Engineer: The target is a Corynebacterium oxidoreductase, possibly just one domain: MREADLRYLQEWVSTHAVVEAFVEPETIVNEMSVVLVDITGEFTRRRIGGPKGIDVISSTLGVPVYDVEETGYPQRMREKIERDRILRKREEQRERREKLQRERGESQ
The starting antibody Fv is: VH: EVQLQQSGAELVRPGASVKLSCTASGFTITDYYMHWVKQRPEQGLEWIGRIYLAKGDTRYAPKFQDKATITADTSSNTAYLQLSSLTSEDTAVYYCTRLDLDEEDVSDYWGQGTTLTVSS VL: DIQMTQTTSSLSASLGDRVTISCRASQDVRLFLNWYQQKPDGTVKLLIYYATTLLSGVPSRFSGSGSGTDYSLTISNLEQEDIATYFCQQVKGDTATFGGGTKVEIK

In silico complex, binder last:
């Protein structure tokens, strides 16, 4: 596990409320990783290298640690992702309206 | 800025071998999974395999196990794809890519592709 | 090895249409599924990872859904720049298998 990633995760825990950790398995495309999720569903992800990284985060972060293959991700994370998608959609709709207004104004 | 610059087009005879290169800038290839992808004319993407130098781990799709050899050189920050015993089936565009799903800002980077033509 | 099937190889739709592209896995991939866009010039980019999560900078008209073996990519309001071929990819197994692709064209 990289020292910079551990420091980042420790800082993230110290600046967010009610943090839980979810260990993701190694896949063909990435190392074993951990997702930290706070009370609002905001999350962050960092690599942990392998099973030894689980021991490091369990002993150093002071938060509950789960296996994502056993528990899944928390509902608050899914809700946060959906809220962010909705906000992005509203912004895109606003940008389209402003583009159309500029095009009509320039035609005049 | 992250970039993957691939070597130029190759025209080779059947039965030969070829070694394609992919040079990274803006990051160190040892820290990431580097993948190779094949695309035959007007066909889909095929995953060839990937290398992860930090663990000395190289994996291949079964179809490419005896066709492809993926290597890398940390001093030049370059990944390589070697293809052996070339046939017309190897005529394709070959991409190198960095796919990173294990950081806060998930990202992918693709080389521009290298066209390989195998012709008598 | 996990096989990925996109049964629709091409489709035509009008600007503003809702377009849904399907992808089926030969076994459960447990949301370890990505969606990619390849533009006509050959440029490839990731749109969605973990089946439903949009990459930063990807327009919100794109969405992913599904679970188990059945997954879909939806474009809620088709735009000219969405003319491309779309590929799913499983990343759960020992390989990173792509689907055959679905080409989207404007009528």
């Amino acid at each position: 596990m990289r020292e910079a990633d551990l420091r980042y995760l420790q800082e993230w825990v110290s600046t967010h409320a009610v943090v839980e950790a979810f260990v993701e398995p190694e896949t063909i495309v990435n190392e074993m990783s951990v997702v930290l999720v706070d009370i609002t569903g905001e999350f962050t992800r960092r690599r942990i290298g392998g099973p030894k990284g689980i021991d490091v985060i369990s002993s150093t972060l002071g938060v509950p640690v789960y296996d994502v293959e056993e528990t899944g991700y928390p509902q608050r994370m899914r809700e946060k992702i959906e809220r962010d998608r909705i906000l992005r959609k509203r912004e895109e709709q606003r940008e389209r309206r402003e583009k159309l207004q500029r095009e009509r104004g320039e035609s005049q | 800025e992250v970039q993957l610059q691939q070597s130029g087009a190759e025209l080779v005879r059947p039965g030969a071998s070829v070694k394609l290169s992919c040079t990274a800038s803006g990051f160190t290839i040892t820290d990431y999974y580097m993948h190779w992808v094949k695309q035959r004319p007007e066909q889909g993407l095929e995953w060839i395999g990937r290398i992860y130098l930090a663990k000395g781990d190289t994996r291949y799709a079964p179809k490419f196990q005896d066709k492809a050899t993926i290597t890398a050189d940390t001093s030049s920050n370059t990944a390589y794809l070697q293809l052996s015993s070339l046939t017309s089936e190897d005529t394709a565009v070959y991409y190198c890519t960095r796919l990173d799903l294990d950081e806060e800002d998930v990202s992918d980077y693709w080389g521009q592709g290298t066209t390989l033509t195998v012709s008598s | 090895d996990i096989q990925m099937t996109q049964t629709t190889s091409s489709l035509s739709a009008s600007l503003g249409d809702r377009v849904t592209i399907s992808c089926r896995a030969s076994q459960d991939v447990r949301l370890f599924l990505n969606w990619y866009q390849q533009k006509p010039d050959g440029t490839v980019k990731l749109l969605i990872y973990y089946a439903t999560t949009l990459l930063s900078g990807v327009p919100s008209r794109f969405s992913g859904s599904g679970s188990g073996t059945d997954y879909s990519l939806t474009i809620s309001n088709l735009e000219q720049e969405d003319i491309a071929t779309y590929f799913c990819q499983q990343v759960k197994g020992d390989t990173a298998t792509f689907g055959g692709g679905t080409k989207v064209e404007i009528k």
Where do they meet?

Analyst: Mainly at the target's loop from Pro25 to Glu31 and the strand carrying Arg45, Arg46 and Arg47. I mark antibody residues HC (heavy chain) or LC (light chain), numbered sequentially along each; unmarked residues are the target's. All structures and outcomes here are computed predictions, untested by experiment.

Engineer: The starting design is our baseline. Would HC Y33Q+R50L leave binding unaffected?

Analyst: No, predicted binding drops. HC Tyr33 in CDR-H1 lies against Ile28, Val29, Asn30 and Glu31, while HC Arg50 in CDR-H2 hydrogen-bonds to Ile28's backbone. With both replaced, no reliable pose emerges, and this round cannot apportion the blame.

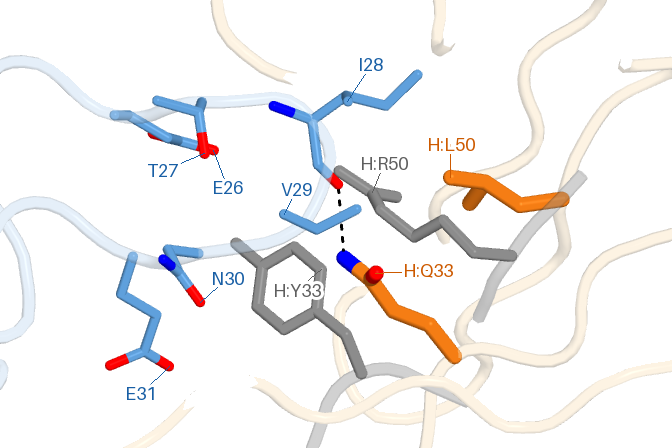
HC Y33Q+R50L beside target Glu26 to Glu31, with old side chains gray, new ones orange and target residues blue. Throughout, dashed lines are the polar contacts of just the one model drawn; the text follows the consensus of the predictions, so the two can differ.

Engineer: Does HC K55R undermine what the baseline does well?

Analyst: No, it keeps pace in the predictions. Arginine preserves this CDR-H2 position's hydrogen bond to the Gly49 backbone and adds a salt bridge with Glu26. HC Glu104 loses its hydrogen bond to Tyr8, perhaps offsetting that. The baseline stays.

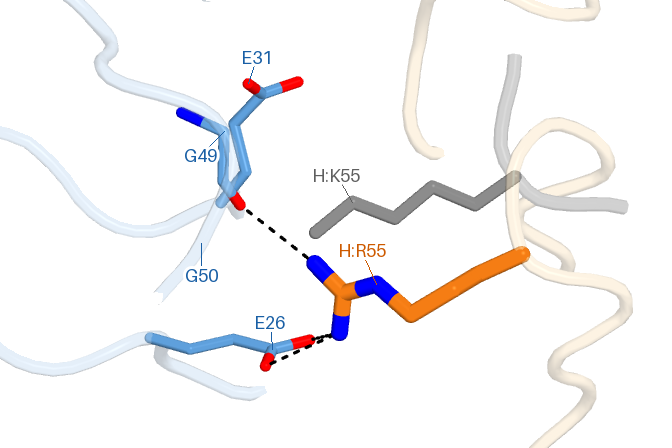
HC K55R near target Glu26, Glu31 and Gly49.

Engineer: Describe HC R50K's effect on binding.

Analyst: A large predicted decline. Lysine keeps the charge, yet the pose becomes uncertain. The bond to Ile28's backbone probably depends on arginine's longer reach and flat guanidinium group.

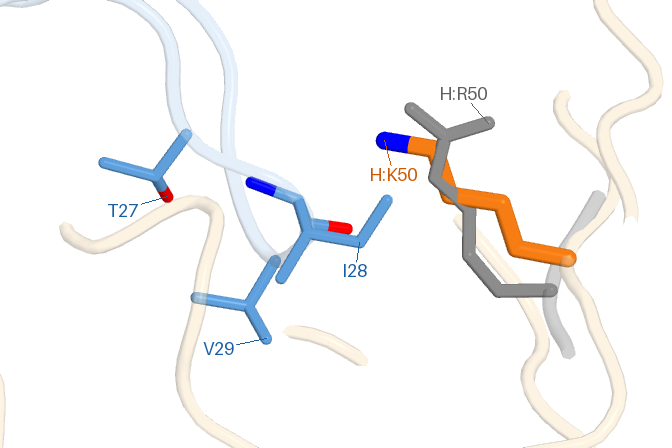
HC R50K laid onto the earlier pose, by target Thr27, Ile28 and Val29.

Engineer: Does HC Y32L+E103R give better affinity?

Analyst: No, predicted affinity is about equal, so neither is kept. HC position 32 only grazes the target either way. In CDR-H3, HC Glu103's salt bridge with Arg47 gives way to an arginine near the like-charged Arg46. HC Asp31 picks up a bridge with Arg47, which may compensate.

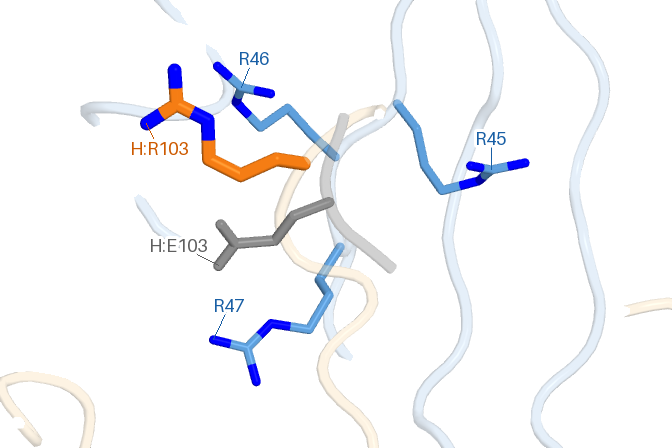
HC E103R near target Arg45, Arg46 and Arg47.

Engineer: Would HC Y33A hurt the grip?

Analyst: Yes, it is expected to weaken binding, and no dependable pose remains. A methyl group presumably cannot cover the stretch from Ile28 to Glu31 as the ring does.

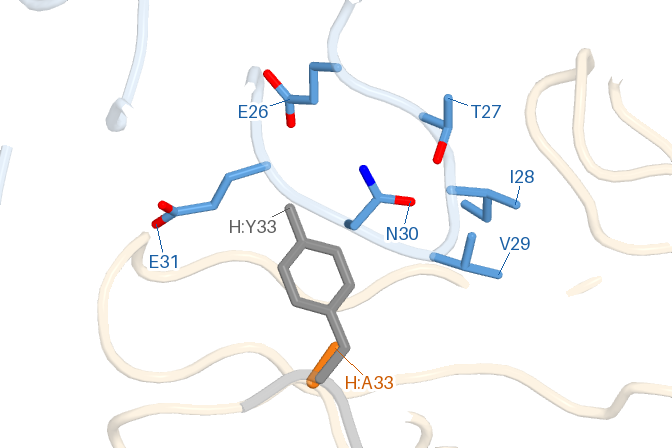
HC Y33A laid onto the earlier pose, by target Glu26 to Glu31.

Engineer: Is HC Y33Q alone bad news?

Analyst: Yes, predicted binding falls, again without a settled pose. Glutamine offers more bulk than alanine and can hydrogen-bond, so the loop seems to want tyrosine's broad, flat face.

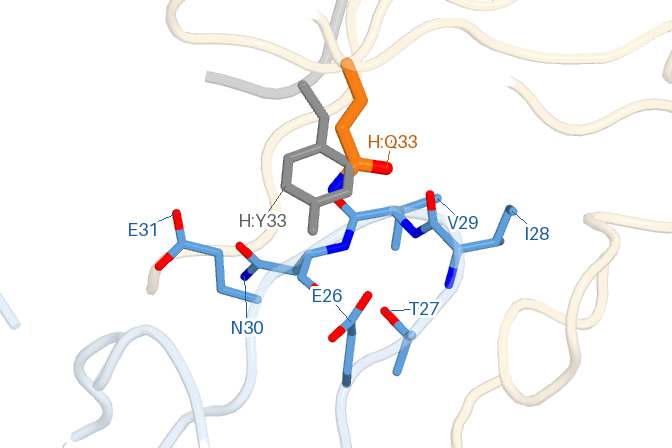
HC Y33Q beside target Glu26 to Glu31.

Engineer: Would binding be unchanged with HC K55P+L99F?

Analyst: No, modelled binding drops sharply and the placement is unreliable. Proline cannot make HC Lys55's bond to Gly49 and may distort CDR-H2. Phenylalanine may crowd Val29, which HC Leu99 touches from CDR-H3. Either could be responsible.

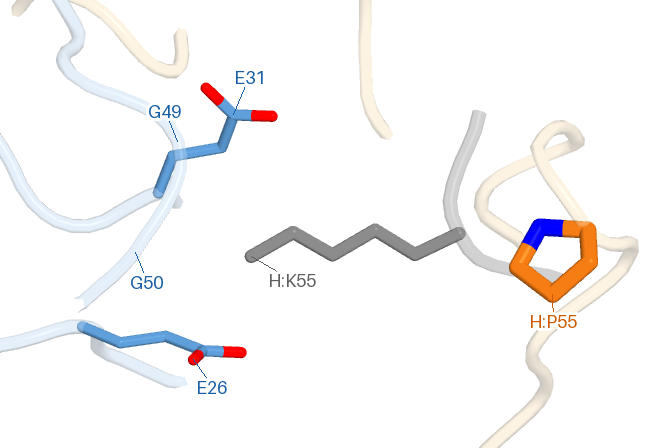
HC K55P laid onto the earlier pose, near target Glu26, Glu31 and Gly49.

Engineer: Does HC Y33D+R50F undercut the baseline?

Analyst: Yes, severely, with no credible pose predicted. Aspartate replaces the ring with a negative charge near Glu31, and phenylalanine's side chain cannot hydrogen-bond to Ile28. Both plausibly contribute.

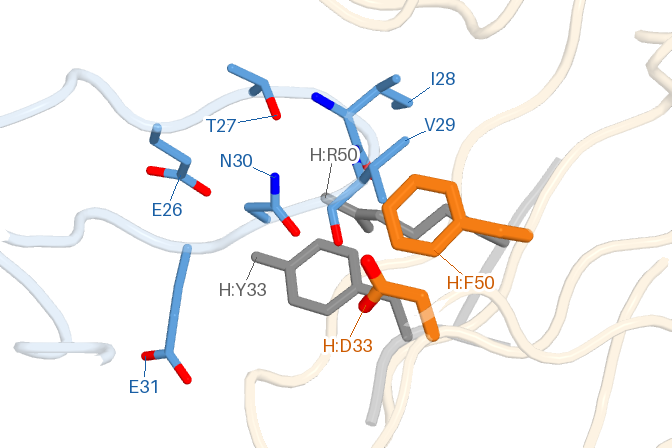
HC Y33D+R50F beside target Glu26 to Glu31.

Engineer: Sum up HC D31W + LC Y50E.

Analyst: A steep predicted decline. HC Asp31 in CDR-H1 forms a salt bridge with Arg2, and LC Tyr50 in CDR-L2 rests against Arg45. Tryptophan gives up the charge and glutamate gives up the ring, but with no trustworthy pose I cannot tell which matters more.

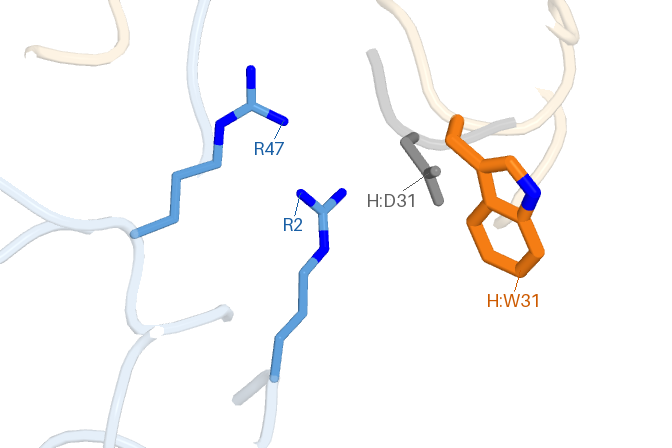
HC D31W near target Arg2 and Arg47.

Engineer: Does HC R50S raise affinity?

Analyst: No, predicted affinity is far poorer and the pose is unresolved. Serine can donate a hydrogen bond but is probably much too short to reach Ile28's backbone.

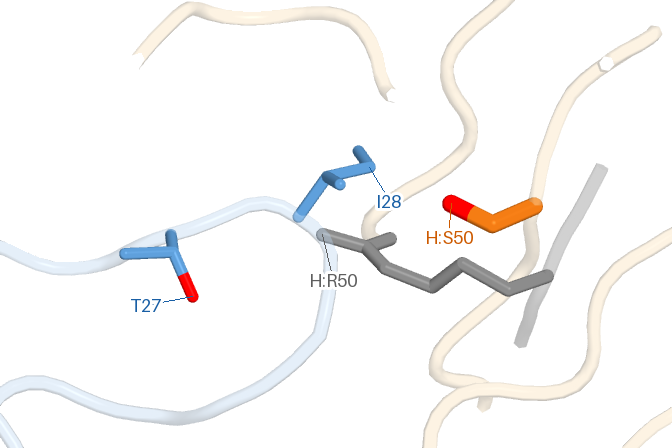
HC R50S by target Thr27 and Ile28.

Engineer: Would HC D102E+E103Q loosen the hold?

Analyst: No, binding is expected to hold steady. HC Glu102 retains the aspartate's salt bridge with Arg47, shedding both the Asn30 contact and the unfavorable proximity to Glu31. HC Gln103 trades its Arg47 bridge for backbone hydrogen bonding with Arg45. It looks like an even exchange, and the baseline stands.

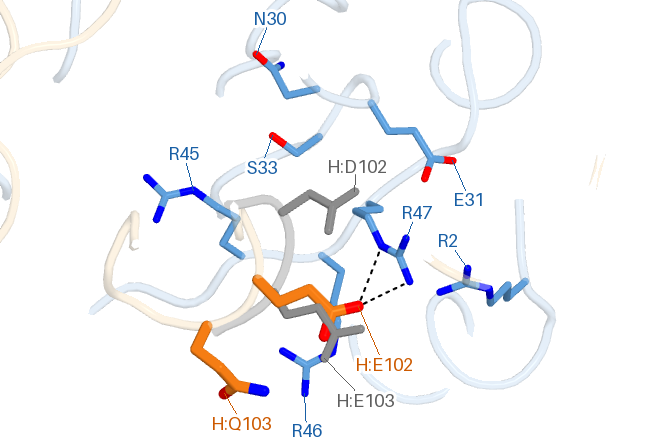
HC D102E+E103Q near target Asn30, Glu31, Arg45 and Arg47.

Engineer: Is HC A54G + LC K92Y bad news?

Analyst: No, the prediction is good news, and this becomes the baseline. In CDR-L3, LC Lys92 has no lasting contact, whereas tyrosine hydrogen-bonds to Glu69 on a target helix. HC position 54 in CDR-H2 makes no stable contact either way, though glycine could relax that loop. Nearby, HC Arg50 now also leans against Ile28. The tyrosine is the more visible explanation, but neither mutation is tested alone.

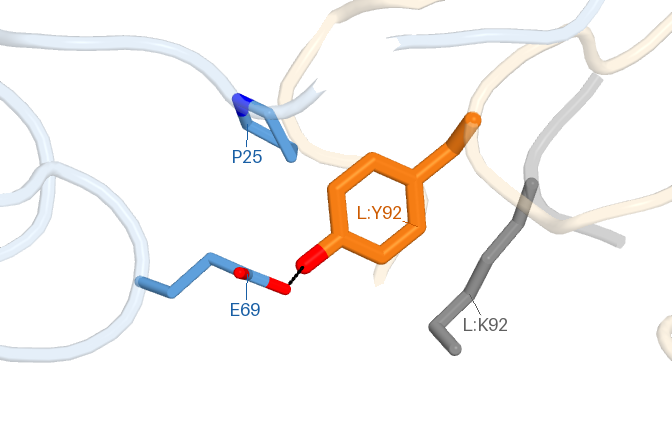
LC K92Y near target Pro25 and Glu69.

Engineer: From there, would HC Y52R leave binding as it is?

Analyst: No, predicted binding drops. HC Tyr52 in CDR-H2 touches and hydrogen-bonds to Glu31. Arginine pairs with Glu26 instead, the pose shifts, and HC Lys55 loses its contacts with Glu31 and Gly49. The new salt bridge apparently cannot repay that rearrangement.

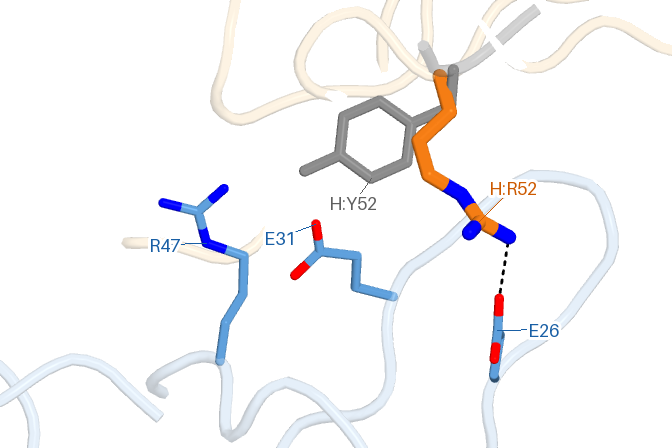
HC Y52R near target Glu26, Glu31 and Arg47.

Engineer: Does HC R50S undermine this baseline?

Analyst: Yes, predicted binding is far weaker, with no convincing pose. Serine presumably forfeits both the packing and the hydrogen bond at Ile28, and the mutations carried forward do not rescue it.

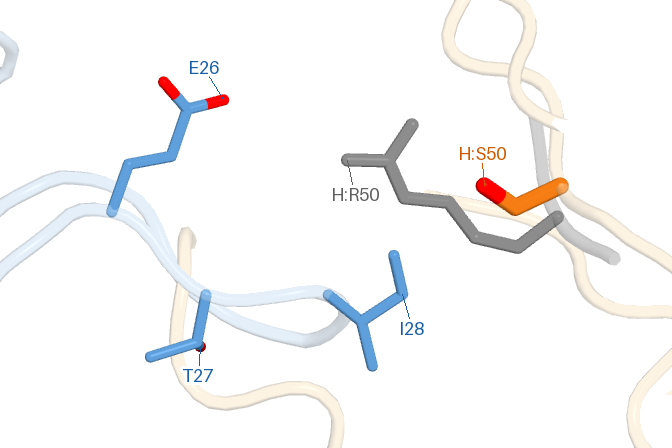
HC R50S laid onto the earlier pose, by target Glu26, Thr27 and Ile28.

Engineer: Give me a brief verdict on HC E103P + LC R30Y.

Analyst: A predicted improvement, and both carry forward. In the baseline, HC Glu103 just lies against Arg45; proline meets Arg46 too and may stiffen CDR-H3. In CDR-L1, LC Arg30 by now only brushes Val68 and Glu69, whereas tyrosine settles against Glu69, as does LC Tyr92. Better packing may outweigh the hydrogen bonds lost from HC Tyr33 and HC Lys55, though I cannot split the credit.

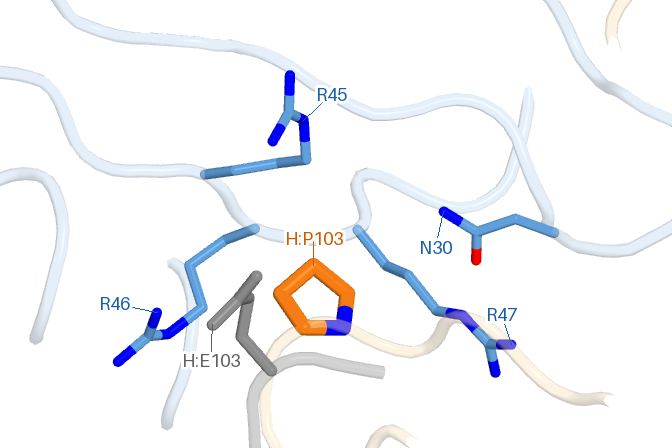
HC E103P near target Asn30, Arg45, Arg46 and Arg47.

Engineer: Does LC Y30L improve affinity?

Analyst: Yes, predicted affinity is better, making this the baseline. Leucine sits against Glu69 just as tyrosine does, so an aromatic ring seems unnecessary. LC Ser60 loses a hydrogen bond to Glu92, and the contacts do not explain the gain.

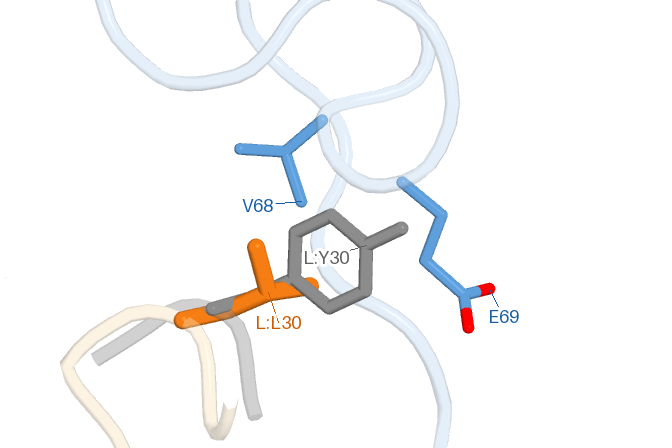
LC Y30L beside target Val68 and Glu69.

Engineer: Would LC A96L hurt the grip?

Analyst: Yes, modelled binding weakens. LC Ala96 in CDR-L3 skims Ile28 and Val29, yet the larger leucine makes no consistent contact, and LC Ser76 loses its hydrogen bond to Glu92. The extra bulk may disturb how the antibody sits.

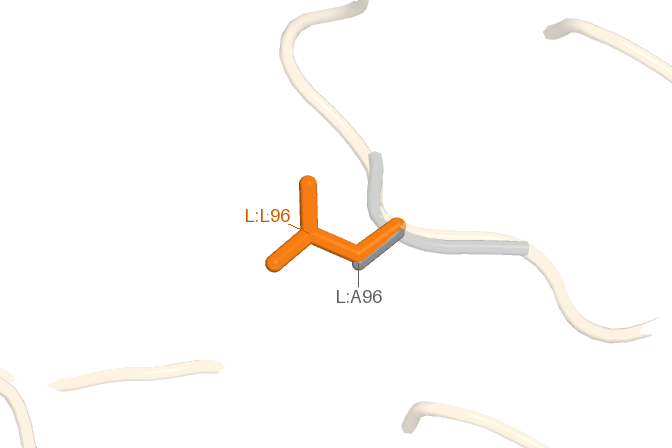
LC A96L with the old binder laid onto the new pose, and no target residue near enough to draw.

Engineer: Is HC E104A + LC A96L bad news?

Analyst: Yes, predicted binding declines. HC Glu104 in CDR-H3 forms a salt bridge with Arg46, although it sits near the like-charged Asp5. Alanine loses both interactions and merely grazes Arg94, while LC Leu96 again finds no partner. Since the leucine hurts by itself, the alanine's share is unclear.

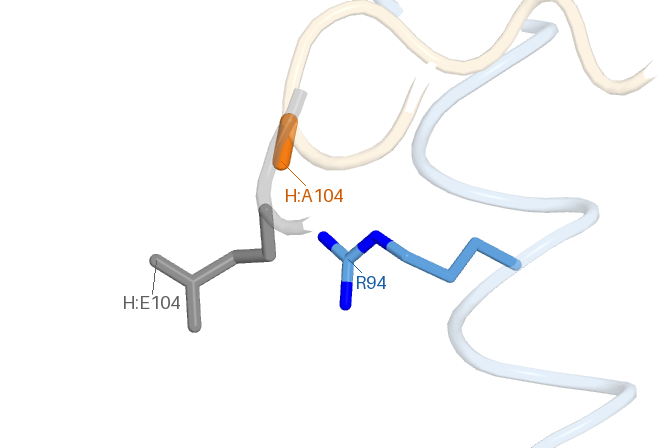
HC E104A with the old binder laid onto the new pose, near target Arg94.

Engineer: Which design comes out best?

Analyst: The one carrying HC A54G+E103P and LC R30L+K92Y. It is predicted to bind far better than the start, with a confidently modelled interface: VH: EVQLQQSGAELVRPGASVKLSCTASGFTITDYYMHWVKQRPEQGLEWIGRIYLGKGDTRYAPKFQDKATITADTSSNTAYLQLSSLTSEDTAVYYCTRLDLDPEDVSDYWGQGTTLTVSS VL: DIQMTQTTSSLSASLGDRVTISCRASQDVLLFLNWYQQKPDGTVKLLIYYATTLLSGVPSRFSGSGSGTDYSLTISNLEQEDIATYFCQQVYGDTATFGGGTKVEIK

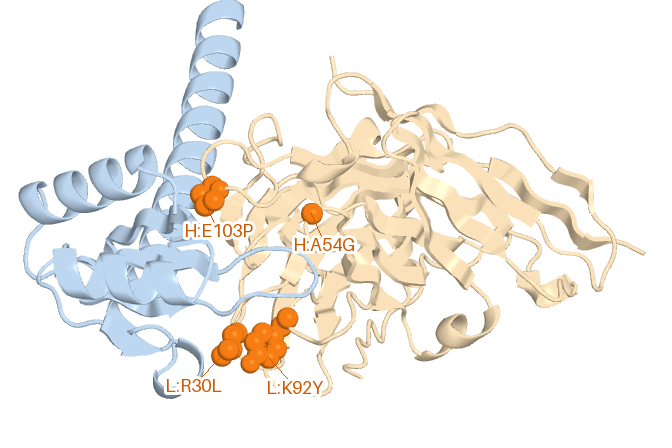
The final complex, with the target pale blue, the binder pale orange and side chains that differ from the start as orange spheres.

Engineer: What does this target want from a binder?

Analyst: The predictions favor a snug cradle for Ile28, Val29 and Asn30. It needs tyrosine's ring at HC 33 and arginine at HC 50, where even lysine falls short. HC His35, Trp47, Arg59, Leu99 and Leu101 complete it, with LC Val91.

For the target's arginines, the favored design offers acids and packing surfaces. HC Asp100 and HC Asp102 pair with Arg47, and HC Glu104 with Arg46, while HC Pro103 and LC Tyr50 lie against Arg45. HC position 103 need not be acidic. At Glu69, the predictions favor uncharged partners: leucine at LC 30 for packing, and tyrosine at LC 92 for packing and a hydrogen bond.

They argue against replacing HC Tyr33 or HC Arg50, putting arginine at HC 52, or enlarging LC Ala96 to leucine. An added salt bridge is no guarantee either, since neither mutation that reaches Glu26 that way improves predicted binding.